# Editing a nanobody against an ASCH domain-containing protein

The target was an ASCH domain-containing protein from a Chloroflexota bacterium, possibly one domain of a longer chain: MTSVTEGSMEKLVLAITAEHADALLDGTRAADHRTSPPAHLPAKAYLAVVGTGTVVGECVLGERSGRTKAGWTLPVTKARRYKRPRPVADFGLQKIPRSFRYV

The starting binder was a nanobody (VHH): EVQLVESGGGLVQAGGFLRLSCELRGSTIGSYIVAWFRQAPGKEREFVAGMDSGTKYAEFVKGRFTISRDNAKSTVYLQMSSLKPEDTAIYFCARSLLIDIEFTPEFMDYWGRGTQVTVSS

Here is the predicted structure of the unmutated complex.
């Protein structure tokens, strides 16, 4: 079975709260939920914490796996916390997007 | 520990107005979702007004309520006007750890205890 490698995936910056990012990076949650999911999934997602201007880690954001009243469910795998937060400018953006932005 | 403390409820005549406050303790409201829900006796909690990067209102609000925030005071407000007897309910402040979601009770992570609003005819 051949899987899509991270090197061939589209990449996006994902706006996220600090607490939700921590839950994904610690493994206590394994999904993100959004009303307007990215069109091209799976994708590498850089976790940009709203209000800080920084990216704290990354994960793989998977194809839609379900629908809830609050929006689409997007599985999260391979979550990895950075040793240091990085400014969002390192990822080609001047500010954290409203929801996400491909880079 | 995150706590939400509502205040400003009370008894008011139809056509009147109230301002509800929700103080977030132990965190800031920053860019997080904060919303007002209400629950009348025998009914499910329903969305009233919410705030993320913008504002959203339930259809029944019809311009009568305004949500706002004061980040320095970590407080969210619901300014209610043209109140009707059917607005009688317990009003709850809630916060979600998610962004870009529909405002539903199931995706709110923290809740206040609520404040009673009673509108007499």
């Amino acid at each position: 079975m051949t899987s899509v490698t991270e090197g061939s995936m589209e990449k996006l910056v994902l706006a996220i709260t600090a607490e939700h990012a921590d839950a994904l990076l610690d493994g206590t949650r394994a999904a993100d939920h959004r009303t307007s999911p990215p069109a091209h999934l799976p994708a590498k997602a850089y976790l940009a914490v709203v209000g800080t201007g920084t990216v704290v880690g990354e994960c793989v954001l998977g194809e839609r796996s379900g629908r809830t009243k609050a929006g689409w469910t997007l599985p999260v795998t391979k979550a990895r916390r950075y040793k240091r937060p990085r400014p969002v400018a390192d990822f080609g953006l001047q500010k954290i997007p409203r929801s996400f932005r491909y880079v | 520990e995150v706590q939400l403390v509502e205040s400003g409820g009370g008894l008011v005549q139809a056509g009147g107005f109230l301002r509800l406050s929700c103080e977030l303790r132990g965190s800031t409201i920053g860019s997080y979702i904060v919303a007002w829900f209400r629950q009348a006796p025998g009914k499910e909690r329903e969305f009233v007004a919410g705030m993320d990067s913008g504002t959203k209102y339930a259809e029944f609000v019809k311009g009568r309520f305004t949500i706002s925030r004061d980040n320095a005071k970590s407080t969210v407000y619901l300014q209610m006007s043209s109140l009707k007897p059917e607005d009688t309910a317990i009003y709850f402040c809630a916060r979600s750890l998610l962004i870009d979601i529909e405002f539903t009770p199931e995706f709110m992570d923290y809740w206040g205890r609520g404040t009673q609003v009673t509108v007499s005819s």

Residues are numbered sequentially along each chain, not by an antibody scheme. All structures and binding effects described here came from calculation rather than experiment.

The site combined a helix (target Ala18, Glu19 and His20), strands (including Ala15, His33, Arg34 and Thr68) and loops (including Thr17, Arg29, Thr35, Val50, Lys69, Ala70, Arg98 and Ser99). The starting binder engaged it mostly through CDR3, with help from Ser31 and Tyr32 of CDR1.

## I99H + D109W

With I99H + D109W, the predicted affinity of the binder fell. In CDR3, Ile99 had rested against target Ala15, and Asp109 had formed a salt bridge with target Arg29. Histidine is more polar than isoleucine, and tryptophan cannot supply a negative charge, so either edit could have been costly. The variant could not be placed reliably on the target, and the starting design was kept.

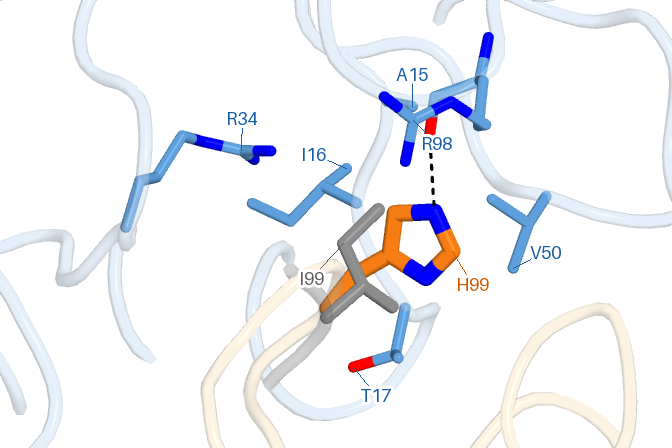
I99H near target Ala15, Ile16, Thr17 and Val50, with the old side chain gray, the new one orange and the target's residues blue. Here and below, any dashes link polar atoms that lie close in one sampled model; the text follows the consensus of the predictions, so the two can differ.

## Y32N + I99G + E102Q

The Y32N + I99G + E102Q variant was set against the starting design, and its modelled binding was inferior. Binder Tyr32 had lain against target Thr17 and Glu19, hydrogen-bonding to the latter, while binder Glu102 had met target Thr35 and Ala70. Losing the aromatic ring and the whole side chain at position 99 plausibly removed useful packing, but no dependable complex emerged to show this. The edits were dropped.

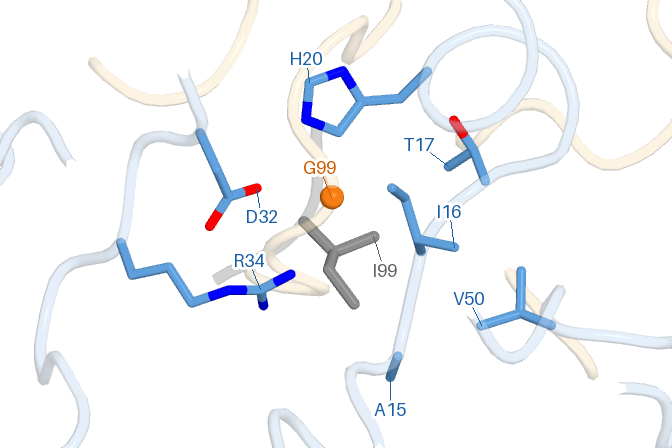
I99G near target Ala15, Ile16, Thr17 and Val50.

## L97T

The prediction for L97T was that binding was likely much better. Binder Leu97, in CDR3, had hydrogen-bonded through its backbone to target Thr17 and leaned on Glu19. Threonine kept both interactions and added a hydrogen bond to target Arg29. A small hydroxyl-bearing side chain probably suited these charged surroundings better than a hydrocarbon.

Elsewhere, binder Asp100 settled against target Arg34 and binder Thr104 against Ala70, although Tyr32 lost its hydrogen bond to target Glu19. This became the best design so far.

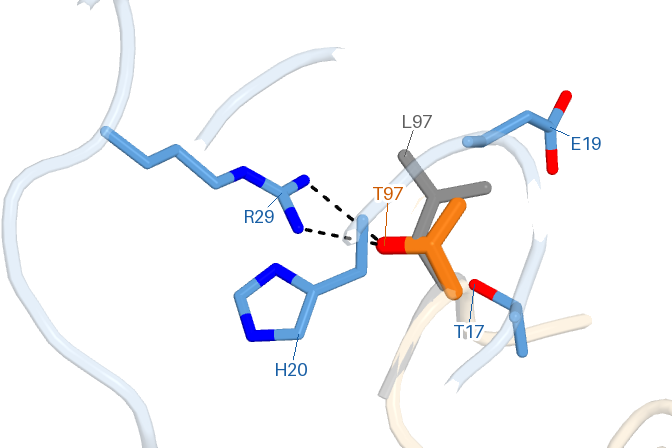
L97T among target Thr17, Glu19, His20 and Arg29.

## D100Y

D100Y lowered the computed affinity. Binder Asp100, in CDR3, had hydrogen-bonded to target Thr35 and Ser99 and lain against Arg34. Tyrosine preserved the backbone pairing with Thr35 and reached target Arg98, but gave up the Arg34 contact and the side-chain hydrogen bonds. Neighbouring binder Ile99 also shifted from target Ala15 to Ile16 and Thr17. Added bulk apparently could not replace a short carboxylate's polar interactions, and aspartate was retained.

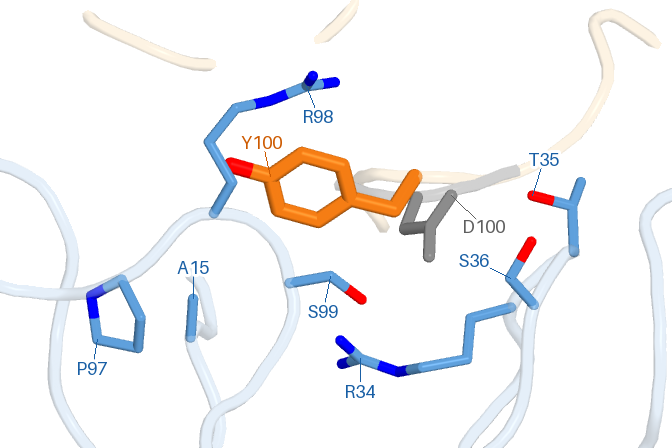
D100Y near target Arg34, Thr35, Arg98 and Ser99.

## T97L + E102D + F103Y

Compared with the best design so far, T97L + E102D + F103Y was predicted to bind far less well. Restoring leucine removed the hydroxyl at the position that had bonded to target Arg29, reversing an edit already shown to be favorable alone. Aspartate shortened the side chain beside target Thr35 and Ala70, whereas binder Phe103 had made no lasting contact. The binding geometry became uncertain, leaving those other edits' contributions unknown. None was kept.

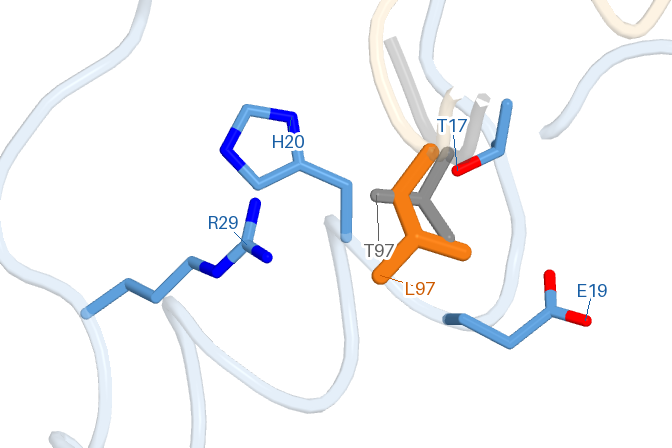
T97L beside target Thr17, Glu19, His20 and Arg29.

## E106K

For E106K, the predicted result was much worse binding. Binder Glu106, in CDR3, had only grazed target Lys69, yet the variant had no well-defined position on the target. So slight a contact did not explain so large an effect. Charge reversal may have, since it introduced a positive group near Lys69 at a site rich in arginines. Glutamate stayed.

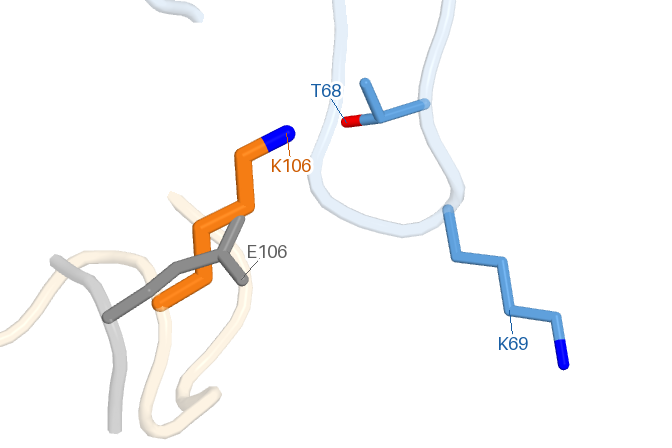
E106K near target Thr68 and Lys69.

## R95T + Y110S

With R95T + Y110S, the expected affinity dropped sharply. Both CDR3 positions faced target Glu19: Arg95 had formed a salt bridge with it, and Tyr110 had brushed against it. The small, neutral replacements offered neither the charge nor the reach of the originals. Loss of the salt bridge was a plausible cause, but the edits were not separated and no trustworthy complex was obtained. Both were discarded.

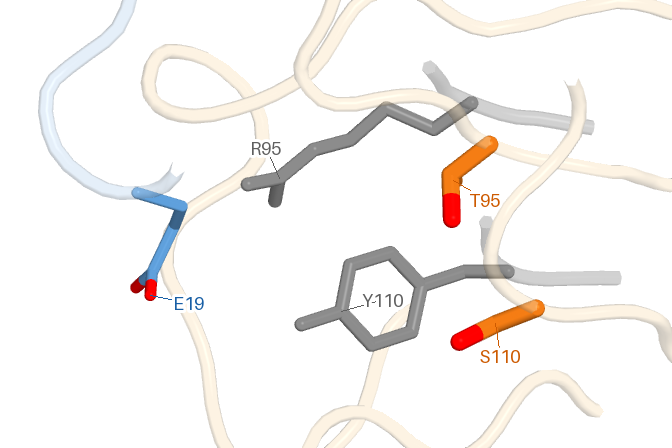
R95T + Y110S near target Glu19.

## S53K + D100I

The S53K + D100I variant proved far inferior to the best design so far in modelled binding. Binder Ser53, in CDR2, had sat at the fringe of target Arg98, where lysine would bring like charges together. Isoleucine at position 100 had no side-chain group able to hydrogen-bond to target Thr35 or Ser99. Either could account for the lack of a reliable placement, and neither was carried forward.

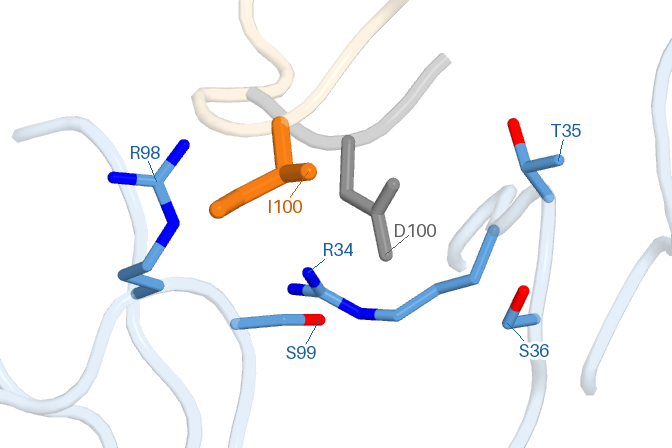
D100I near target Arg34, Thr35, Ser36 and Ser99.

## F107M

In short, F107M was expected to worsen binding. Binder Phe107, in CDR3, had spanned target His33, Thr68 and Ala70, whereas methionine reached only Ala70. Binder Glu102 gained contact with target Lys69, but binder Asp100 and Ile101 drew away from target Arg34 and Ala70, respectively. A flexible hydrophobic chain seemed a poor substitute for a broad, rigid ring, so phenylalanine remained.

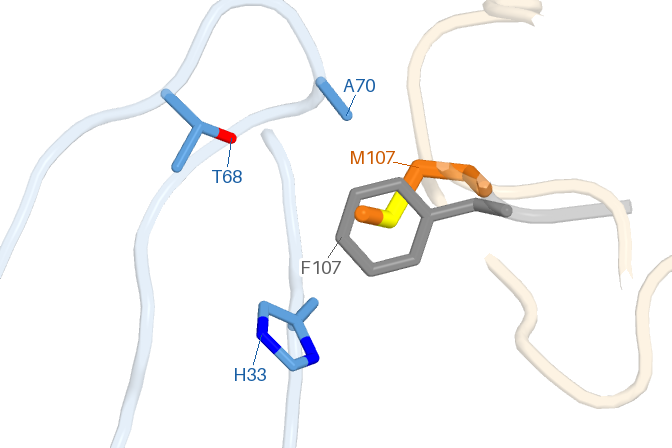
F107M against target His33, Thr68 and Ala70.

## Y32F + R95K + D100E

Y32F + R95K + D100E greatly reduced the predicted affinity. Each edit was conservative: the binder lost a hydroxyl from the ring beside target Thr17, changed the positive group facing Glu19, and lengthened the acid that had bonded to Thr35 and Ser99. Nevertheless, the complex could no longer be modelled with confidence. This suggested that geometry mattered as well as charge, without identifying the responsible edit. All were set aside.

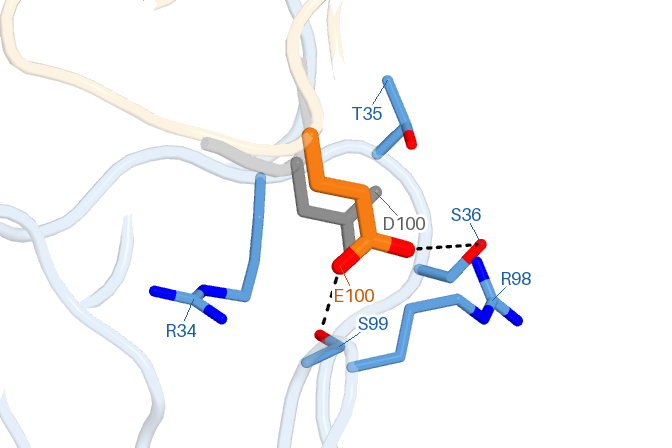
D100E near target Arg34, Thr35, Ser36 and Ser99.

## S31V + I33P

When S31V + I33P was compared with the best design so far, its computed binding was superior. In CDR1, valine kept the contact that Ser31 had made with target Val50, perhaps as a better hydrophobic match. Position 33 had no sustained target contact before or after, although proline may have stiffened the loop. Binder Tyr110 also came to rest against target Glu19. Neither edit could be credited alone, and both were carried forward.

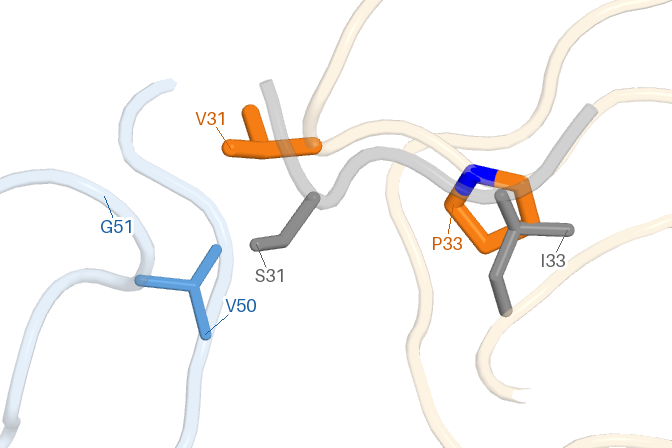
S31V + I33P near target Val50 and Gly51.

## T104S

T104S was predicted to give weaker binding. Binder Thr104, in CDR3, had packed against target Lys69, but serine held no persistent contact with the target. A new backbone hydrogen bond from binder Asp100 to target Thr35 did not compensate. Since the two side chains differ only by a methyl group, that group probably supplied the useful packing. Threonine was kept.

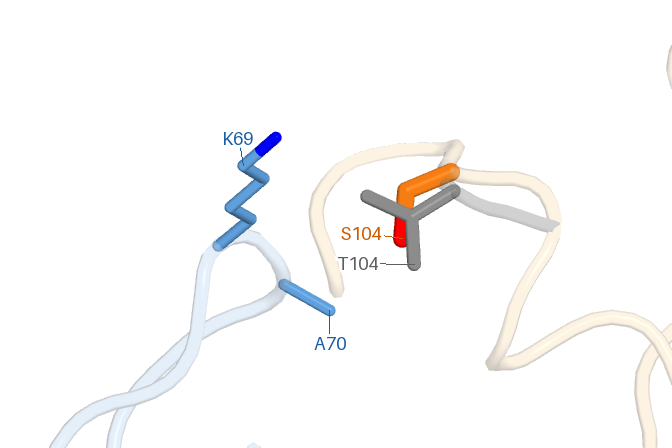
T104S beside target Lys69 and Ala70.

## I29V + S53D + E102W

With I29V + S53D + E102W, the modelled affinity rose. Binder Ser53 had by then formed a hydrogen bond with target Arg98, and aspartate replaced this with a salt bridge and closer packing. Binder Trp102 kept the glutamate's contacts with target Thr35 and Ala70, including the backbone pairing with Ala70. Position 29, in CDR1, remained without a stable contact. The salt bridge was the most evident explanation, though it was not tested alone. This became the best design so far.

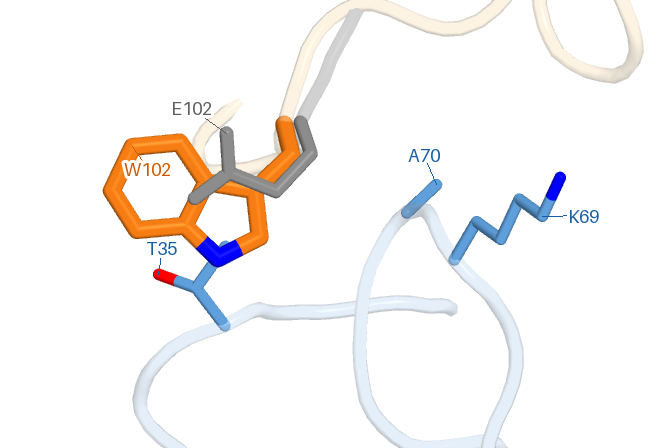
E102W beside target Thr35, Lys69 and Ala70.

## V31G + F107Y

The V31G + F107Y variant was inferior to the best design so far in predicted binding. Binder Val31 had only skimmed target Thr17, Val50 and Gly51, and glycine no longer reached Gly51. Binder Tyr107 kept target Thr68 and Ala70 but lost His33, as methionine had. Binder Ile99 gained target Ile16, Thr17 and Val50, while binder Thr104 left Ala70. The added hydroxyl may have displaced the ring, or glycine may have loosened CDR1. Neither edit was retained.

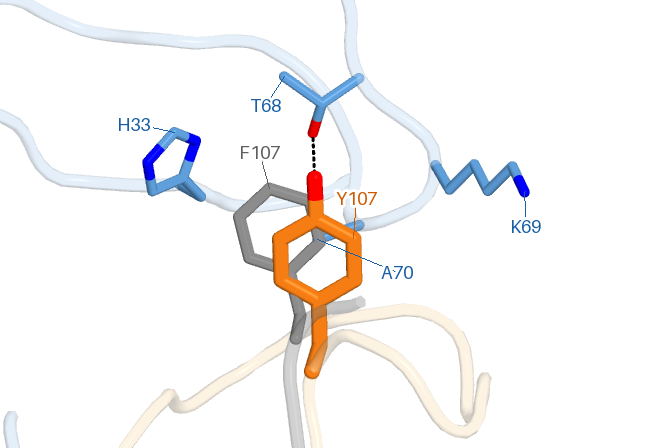
F107Y near target His33, Thr68, Lys69 and Ala70.

## V31F + W102H

Put briefly, V31F + W102H was expected to improve binding. Where valine had made only glancing contact, binder Phe31 packed against target Val50 and formed a backbone-to-backbone hydrogen bond with it. Binder His102 preserved the tryptophan's contacts with target Thr35 and Ala70. Binder Val29 now reached target Ala18, and binder Ile99 reached Ile16 and Thr17, although Thr104 lost Ala70. Closer seating of CDR1 plausibly contributed, but the edits were not separated. Both were adopted.

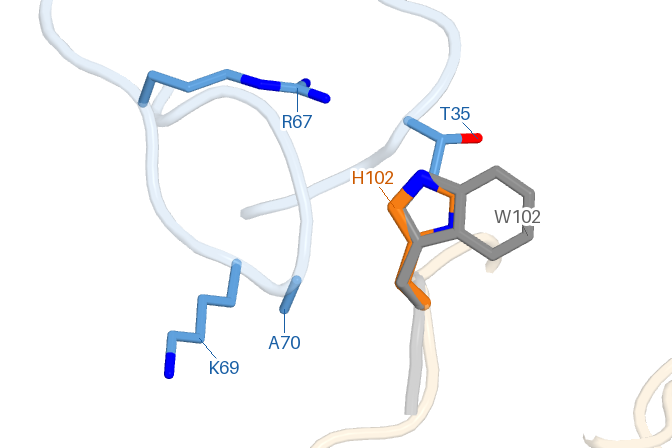
W102H near target Thr35, Arg67, Lys69 and Ala70.

## Y32N + H102Q

Y32N + H102Q caused a large fall in computed affinity. Binder Tyr32 had covered target Thr17 and Glu19 and hydrogen-bonded to the Glu19 backbone. The shorter asparagine reached only Thr17, and neighbouring Phe31 lost its backbone bond to target Val50. Binder Gln102 maintained the histidine's contacts. The lost interactions therefore pointed to position 32, although a cost from glutamine could not be excluded. The edits were not kept.

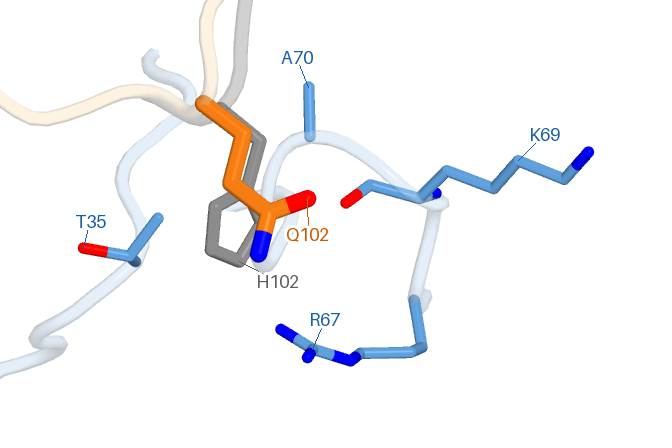
H102Q near target Thr35, Arg67, Lys69 and Ala70.

## The final design

The best design overall carried I29V + S31F + I33P + S53D + L97T + E102H: EVQLVESGGGLVQAGGFLRLSCELRGSTVGFYPVAWFRQAPGKEREFVAGMDDGTKYAEFVKGRFTISRDNAKSTVYLQMSSLKPEDTAIYFCARSTLIDIHFTPEFMDYWGRGTQVTVSS

It was predicted to bind far better than the starting nanobody, and its interface was modelled with confidence.

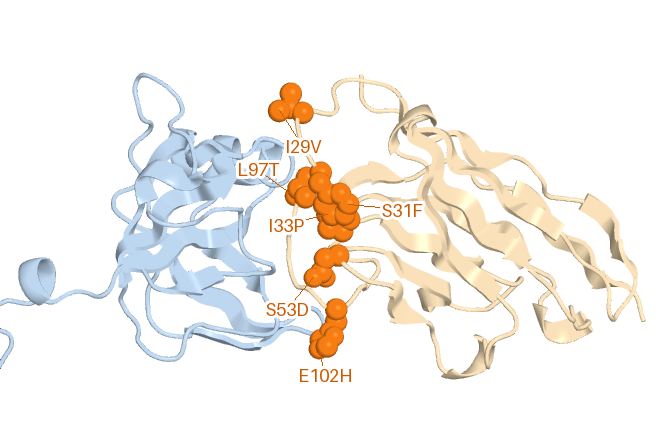
The whole final complex, with the target pale blue, the binder pale orange and the side chains that differ from the start as orange spheres.

## What the predictions favored

CDR3 carried most of the interface, and single edits gave the clearest guidance there. The predictions favored threonine over leucine at binder position 97, near target Arg29, and a short acid at 100 for target Thr35 and Ser99. They also preferred threonine at 104 and glutamate at 106, both near target Lys69, and phenylalanine at 107 across His33, Thr68 and Ala70.

Combined edits gave more tentative support to binder Arg95 and Tyr32 at target Glu19, Asp53 opposite Arg98, Asp109 opposite Arg29, Phe31 against Val50, and Ile99 against Ala15 and its neighbours. Binder Leu98 and Ile101 packed against target His33 but were never varied. Position 102 kept its backbone bond to target Ala70 with several different side chains.

The predictions argued against placing positive charge near target Lys69 or Arg98, replacing Asp100, trimming Thr104, and giving up the aromatic rings at binder positions 32 and 107.